# Sequence Determinants of a Minibinder Interface with MESH1

The surface covered by the binder is a largely helical patch of guanosine-3',5'-bis(diphosphate) 3'-pyrophosphohydrolase MESH1, from Bilateria. Two helical stretches and their adjoining loops present methionines and aromatic residues among lysines, arginines, glutamates and glutamines.

Target sequence: MSSDAALILEAANFAAEKHKQQRRKDPEKTPYINHPLGVARILSHEGGITDTAVLQAALLHDTVEDTNTTFEEIELHFGQDVRNIVEEVTDDKTLPKMERKRLQMEHAPHCSQKAKLVKLADKLYNLRDLKRCTPEGWSEQRVQEYFQWASEVVKGLRGTNSILEGKLDHMFMDQGIAV

Starting sequence of the 94-residue minibinder: QIRRYRVRGVNADDLLRKVKELLSQFPFKKVMVMVEPDFDDEDGGEYGDVFFMIMIQAEGAKEPAVIVINPELPEALNEEEILAEVKEFAEENQ

Structure prediction before any mutation:
């Protein structure tokens, strides 16, 4: 069976297996799979996205970055469209963390519309998660800096999904950041 | 909550404040400063590493200038040396 639901479940199952030993950094040590599931849910439930490749890419978007998954493996199981989106949203972990953050700002305006959708939902999820449970040891100042950086990345993603962009703007304004 | 990162005795929060004060002396229309304590403990990051990302944009500049200061430079930087690097960057891009 190759229904859209089956395609989504296949990507979700793949991601769950790849992330099975991984945990979020929150005090509850939430299973990591909650993040890609949440990102995909934001796209479908809040962003109105029905494009199966976008939803699958959202479910898979951290598999190459955080696990031993390769882009070739993604392409083999899910096709070239999904592989291309995942590649556009994957940081180069051989670079220092701040260089990766700088490159996210630089690359955001130049990625495909489908990659921009995944990036918008990912930022929205992470900012909500940060407000829900501030990482141990983070000052209010460091939270503010993260929001400021995220707002710069989102500037490059504008023109992609007005609903998700509006939700992000509300969060930035609540944090005192001019949009 | 009470973890302090060390770069030759430098408190990251104090450094961030001083960098922001230094940059406020210039008429930039946009300033963003991010100081990240090293990789988180679970990533096995090296103790004491501090990374800086600074974005500034002068009035009339078409695009912002961005610098990443990496304490892995051949000579480790103390607070005074880091502030000197930031000042030079600001002067070059005002």
């Amino acid at each position: 069976m190759s229904s859209d639901a089956a395609l989504i479940l296949e990507a979700a199952n793949f991601a769950a297996e790849k992330h099975k030993q991984q945990r979020r950094k929150d005090p509850e040590k939430t299973p990591y799979i909650n993040h890609p599931l949440g990102v995909a849910r934001i796209l479908s439930h809040e962003g109105g996205i029905t494009d199966t490749a976008v939803l699958q890419a959202a479910l898979l978007h951290d598999t190459v970055e955080d696990t031993n998954t390769t882009f070739e493996e993604i392409e083999l199981h899910f096709g070239q469209d999904v592989r291309n989106i995942v590649e556009e949203v994957t940081d180069d972990k051989t670079l220092p963390k701040m260089e990766r953050k700088r490159l996210q700002m630089e690359h955001a305006p130049h990625c495909s519309q489908k990659a921009k959708l995944v990036k918008l939902a990912d930022k929205l999820y992470n900012l909500r998660d940060l407000k829900r449970c501030t990482p141990e040891g983070w000052s209010e100042q460091r939270v503010q800096e993260y929001f400021q950086w995220a707002s710069e990345v989102v500037k490059g993603l504008r023109g992609t999904n007005s609903i998700l962009e509006g939700k992000l703007d509300h969060m930035f304004m609540d944090q005192g950041i001019a949009v | 909550q009470i973890r302090r990162y060390r770069v030759r005795g430098v408190n990251a929060d104090d450094l961030l404040r001083k960098v922001k004060e230094l940059l406020s002396q210039f008429p930039f229309k946009k300033v963003m400063v991010m100081v990240e304590p090293d990789f988180d403990d679970e990533d096995g990051g090296e103790y004491g590493d501090v990374f800086f990302m600074i974005m500034i944009q002068a009035e009339g500049a078409k695009e912002p200038a961005v610098i990443v200061i990496n304490p892995e430079l051949p000579e480790a930087l103390n607070e005074e040396e880091i502030l000197a690097e930031v000042k030079e960057f600001a002067e070059e891009n005002q």

Every judgment of binding rests on a predicted interface, so structures and outcomes alike are computed rather than measured. Each trial makes one mutation in the reference, the best design up to that point, and is compared with it.

## Trial 1: K30A

In silico, K30A should lower affinity for the target. The mutation removes a long, positively charged side chain from the binder's second strand. Neither design is placed reliably on MESH1, so no particular contact explains the loss, and the starting design remains the reference.

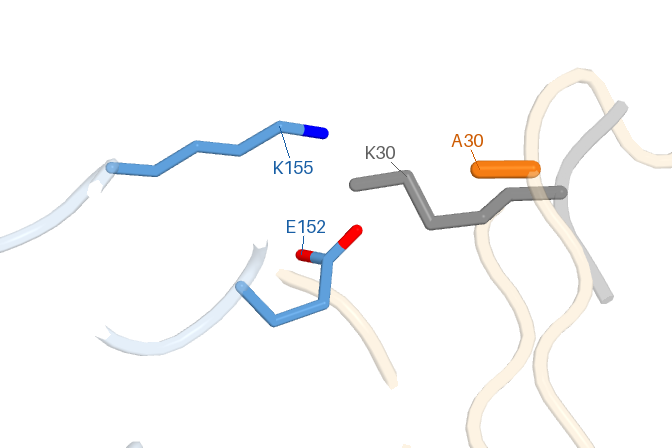
K30A beside target E152 and K155, with the old side chain in gray, the new one in orange and target residues in blue. In every panel, a dashed line is a polar contact in that particular model; the description keeps to bonds found in a majority of the models.

## Trial 2: F39Y

Once F39Y is introduced, the predicted interaction weakens. Tyrosine adds a hydroxyl to an aromatic ring in a binder loop. Both poses are uncertain, leaving the cause unresolved, and F39 is kept.

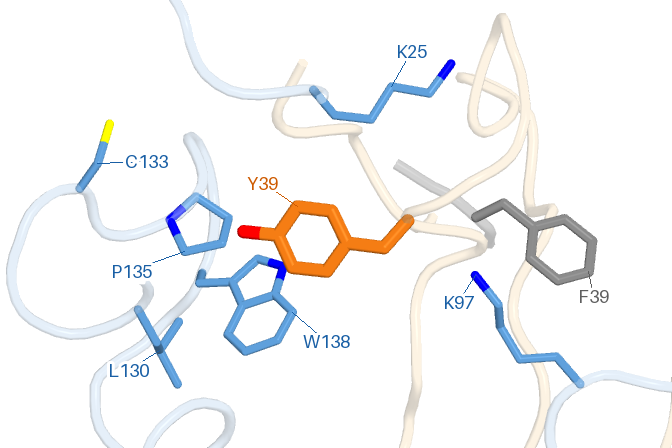
F39Y, with the old binder laid onto the new pose, among target K25, K97, L130, C133, P135 and W138.

## Trial 3: M34Y

With M34Y, the binder is expected to grip the target less well. A flexible side chain on the second strand gives way to a rigid, bulkier ring, but without a dependable pose for either design, a poor fit is only conjecture. M34 stays.

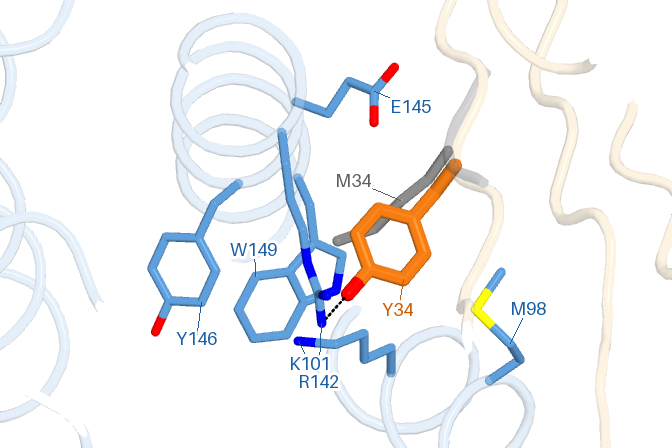
M34Y with target M98, K101, R142, E145, Y146 and W149.

## Trial 4: L16S

L16S is predicted to be strongly affinity-enhancing. With leucine at this position in the first helix, the binder has no well-defined placement; with serine, it forms a hydrogen bond to target E145. A small hydroxyl-bearing side chain plausibly suits the neighborhood of a carboxylate better than a larger hydrocarbon. This variant becomes the reference.

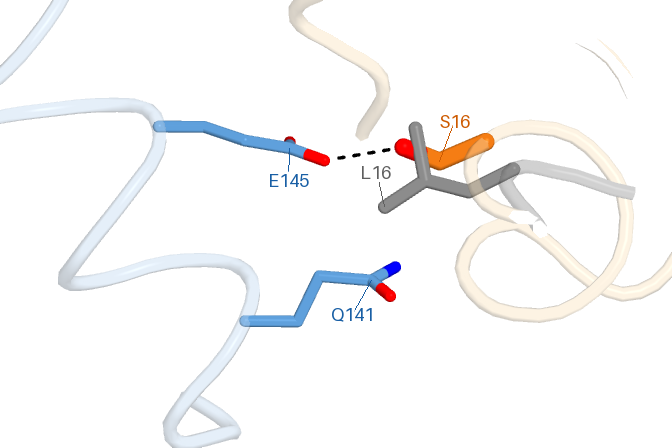
L16S with target Q141 and E145.

## Trial 5: F52G

In silico, F52G should raise affinity for the target. This third-strand residue only grazes target M98 before and after the mutation, so direct contacts do not explain the gain. Removing the ring may let the strand or its neighbors settle differently. F52G joins L16S in the reference.

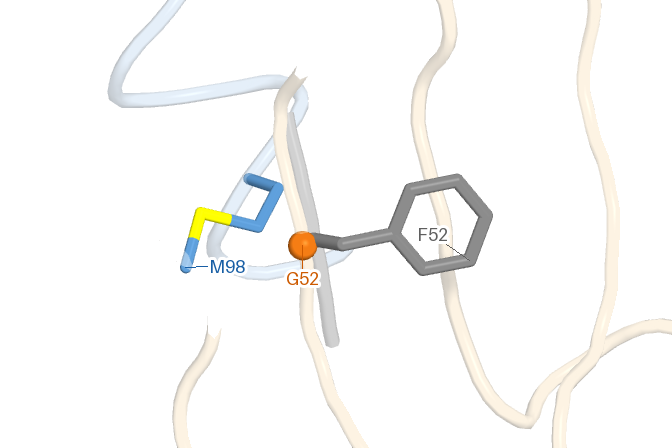
F52G with target M98.

## Trial 6: M32F

Once M32F is introduced, the modelled interaction persists essentially unaltered. On the second strand, methionine rests against target M105, Q148 and W149, whereas phenylalanine keeps only Q148 and W149. Elsewhere, binder F39 gains contact with target R142, while binder I2 loses target R102. These changes may offset one another, and M32 is retained.

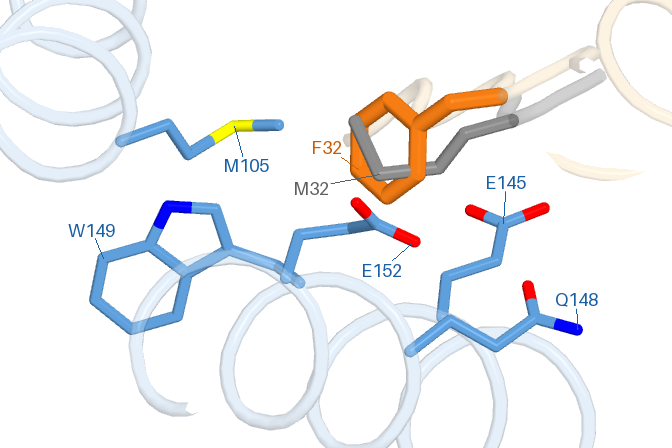
M32F with target M105, E145, Q148, W149 and E152.

## Trial 7: S16R

With S16R, the binder is predicted to grip the target far worse. In the current reference, the serine hydrogen-bonds to both Q141 and E145 of the target. Arginine instead lies against E145 and forms a salt bridge with it, while binder D13, a helical turn away, loses its hydrogen bond to target S139 and its backbone hydrogen bond and packing with Q141. The long side chain probably displaces this part of the helix, at a cost that the charge pairing cannot repay. S16 stays.

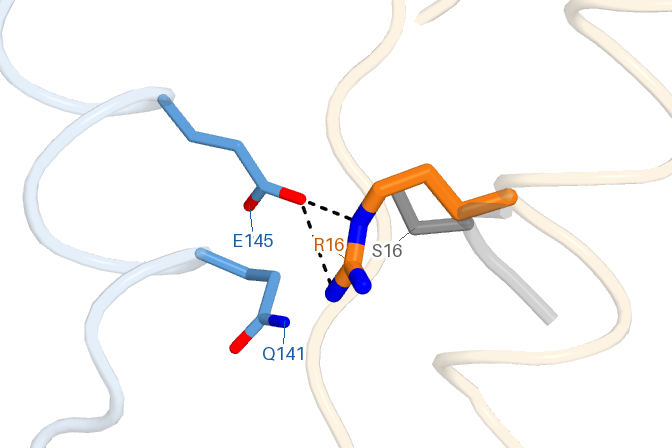
S16R with target Q141 and E145.

## Trial 8: K30N

K30N is computed to be roughly affinity-neutral. The binder's lysine lies against target E152 and forms a salt bridge with it, but also sits near the like charge of target K155. Asparagine offers a hydrogen bond to E152 instead. Giving up an attraction and a repulsion together may leave the balance unchanged, and the reference keeps K30.

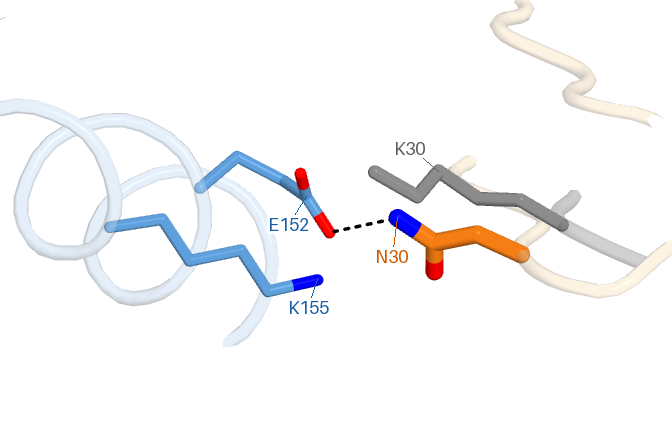
K30N with target E152 and K155.

## Trial 9: E72Y

In silico, E72Y should not appreciably alter affinity. The glutamate, in a binder loop, only brushes target P96, whereas tyrosine packs against it. Aromatic rings often pair well with proline, but here the added contact appears to contribute little. The mutation is not carried forward.

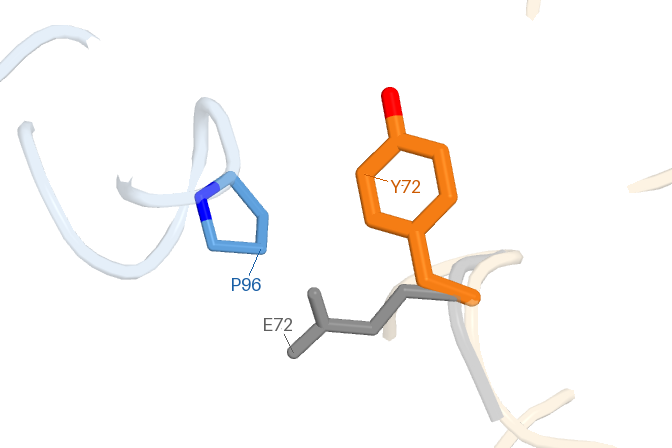
E72Y with target P96.

## Trial 10: M53F

Once M53F is introduced, the computed interaction weakens. From the third strand, methionine lies against target K101, R102 and M105; phenylalanine keeps the latter two but exchanges K101 for M98. The binder also loses the hydrogen bond from S16 to target Q141, the packing of M34 against target Y146 and that of V66 against target R102. Such scattered losses suggest that the rigid ring shifts an interface to which methionine can conform. M53 is kept.

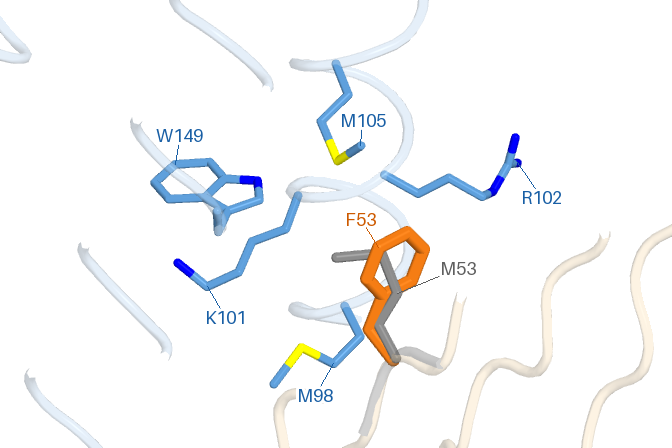
M53F with target M98, K101, R102, M105 and W149.

## Trial 11: F39W

With F39W, the binder's predicted grip is about the same. The loop phenylalanine makes marginal contact with target R142, and tryptophan rests on target G137 instead. The larger ring thus finds a different partner without evident benefit, and the reference is unchanged.

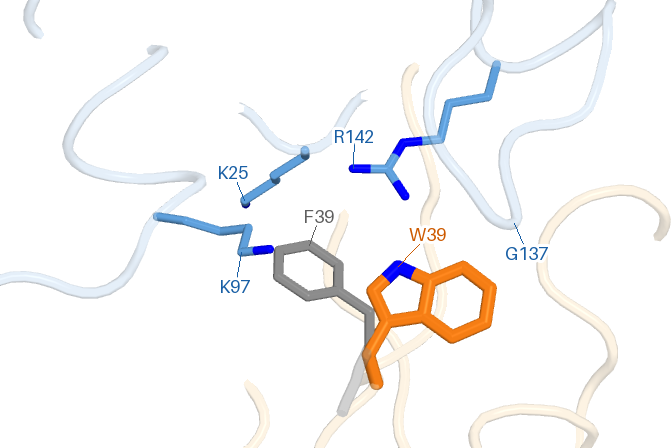
F39W with target K25, K97, G137 and R142.

## Trial 12: S16K

S16K is predicted to be strongly affinity-reducing. Lysine packs against target Q141 and E145 and forms a salt bridge with E145, replacing the serine's hydrogen bonds to both. Binder F51 gains contact with target P96, but binder D13 again loses its hold on target S139 and Q141. The parallel with arginine, together with the poor showing of leucine, suggests that small size matters more here than complementary charge. S16 remains.

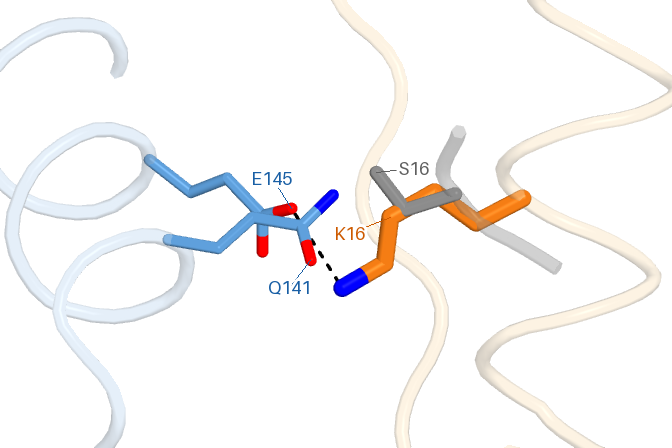
S16K with target Q141 and E145.

## Trial 13: E36V

In silico, E36V should lower affinity sharply. This second-strand glutamate packs against target K97, M98 and R142 and forms salt bridges with both basic residues. Valine still touches M98 and R142 but loses K97 and both bridges. The likely cause is the removal of a carboxylate that engages both helical stretches of the site at once. E36 is retained.

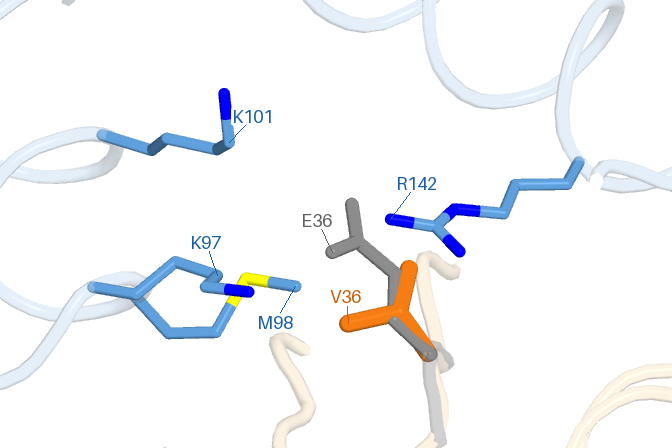
E36V with target K97, M98, K101 and R142.

## Trial 14: E42D

Once E42D is introduced, the predicted interaction remains much as it is. The mutation shortens a binder loop side chain while preserving its charge, and neither residue contacts the target consistently. This fits a position outside the interface, and the reference keeps E42.

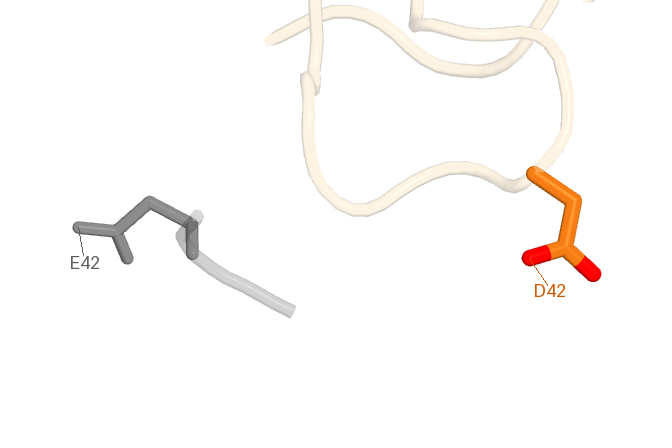
E42D, with the old binder laid onto the new pose and no target residue close enough to be drawn.

## Trial 15: F51Q

With F51Q, the binder is expected to grip the target better. Both side chains pack from the third strand against target K97 and M98, and binder M34 loses its contact with target Y146, so the contacts offer no clear explanation. A polar amide may be better tolerated than a phenyl ring beside the charged end of K97. F51Q enters the reference.

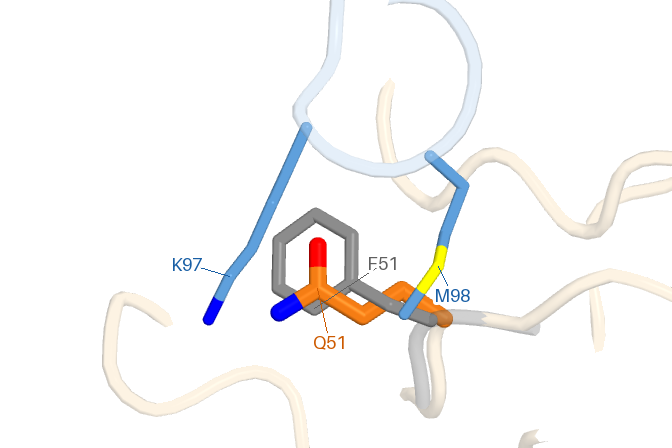
F51Q with target K97 and M98.

## Trial 16: G52L

G52L is computed to be affinity-reducing. Like glycine, leucine scarcely reaches target M98, but contacts change elsewhere. Binder D13 gains a hydrogen bond to target Q141, binder M34 regains target Y146, and binder D41 forms a salt bridge with target R142. Meanwhile, binder S16 loses its hydrogen bond to Q141, and binder R4 loses both a salt bridge with target E99 and an unfavorable proximity to target R102. Since leucine and phenylalanine each fare worse than glycine, bulk here may act indirectly on how the binder sits. G52 stays.

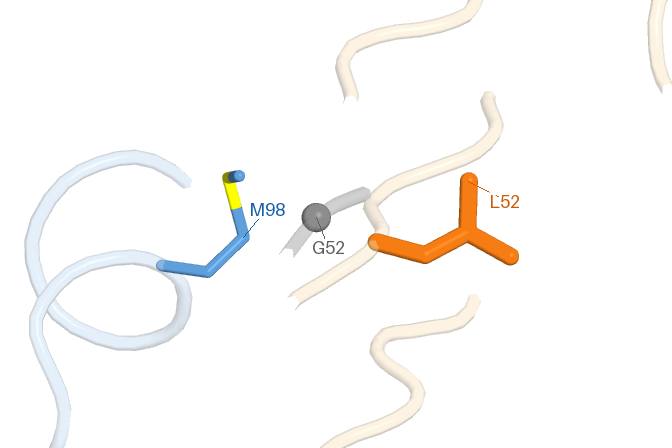
G52L with target M98.

## The design with L16S, F52G and F51Q

The best design overall is that of trial 15, which carries L16S, F52G and F51Q. It is predicted to bind far better than the starting design, and its interface is modelled with confidence.

Final sequence: QIRRYRVRGVNADDLSRKVKELLSQFPFKKVMVMVEPDFDDEDGGEYGDVQGMIMIQAEGAKEPAVIVINPELPEALNEEEILAEVKEFAEENQ

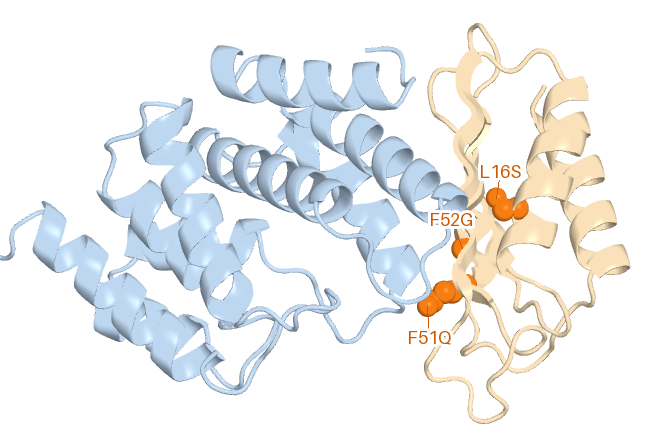
The whole final complex, with the target in pale blue, the binder in pale orange and the side chains that differ from the start as orange spheres.

## What MESH1 wants from a binder

On the binder's first helix, the predictions favor a small hydrogen-bonding residue at position 16. Serine reaches target Q141 and E145, flanked by binder D13, which engages target S139 and Q141, and binder K20, which forms a salt bridge with E145. On the second strand, they strongly favor an acidic residue at position 36 to pair with target K97 and R142, while binder V35 adds a backbone hydrogen bond to target E145.

Flexible nonpolar side chains supply much of the modelled packing. Binder M32, M34 and M53 together cover target M98, M105, W149 and the neighboring polar side chains. Position 32 tolerates phenylalanine, but methionine is favored over phenylalanine at 53 and, on the weaker evidence of uncertain poses, over tyrosine at 34. Glutamine at 51 and glycine at 52 are also favored, although their direct contacts do not show why.

Other binder positions appear more permissive. Lysine and asparagine serve about equally at 30, both contacting target E152, whereas alanine fares worse in the starting design. In the loops, F39W, E42D and E72Y make little predicted difference, though F39Y is unfavorable in the starting design. Above all, the predictions favor avoiding large side chains at position 16, even those offering a salt bridge, and the loss of the carboxylate at 36, followed by bulk at 52 and a rigid ring at 53.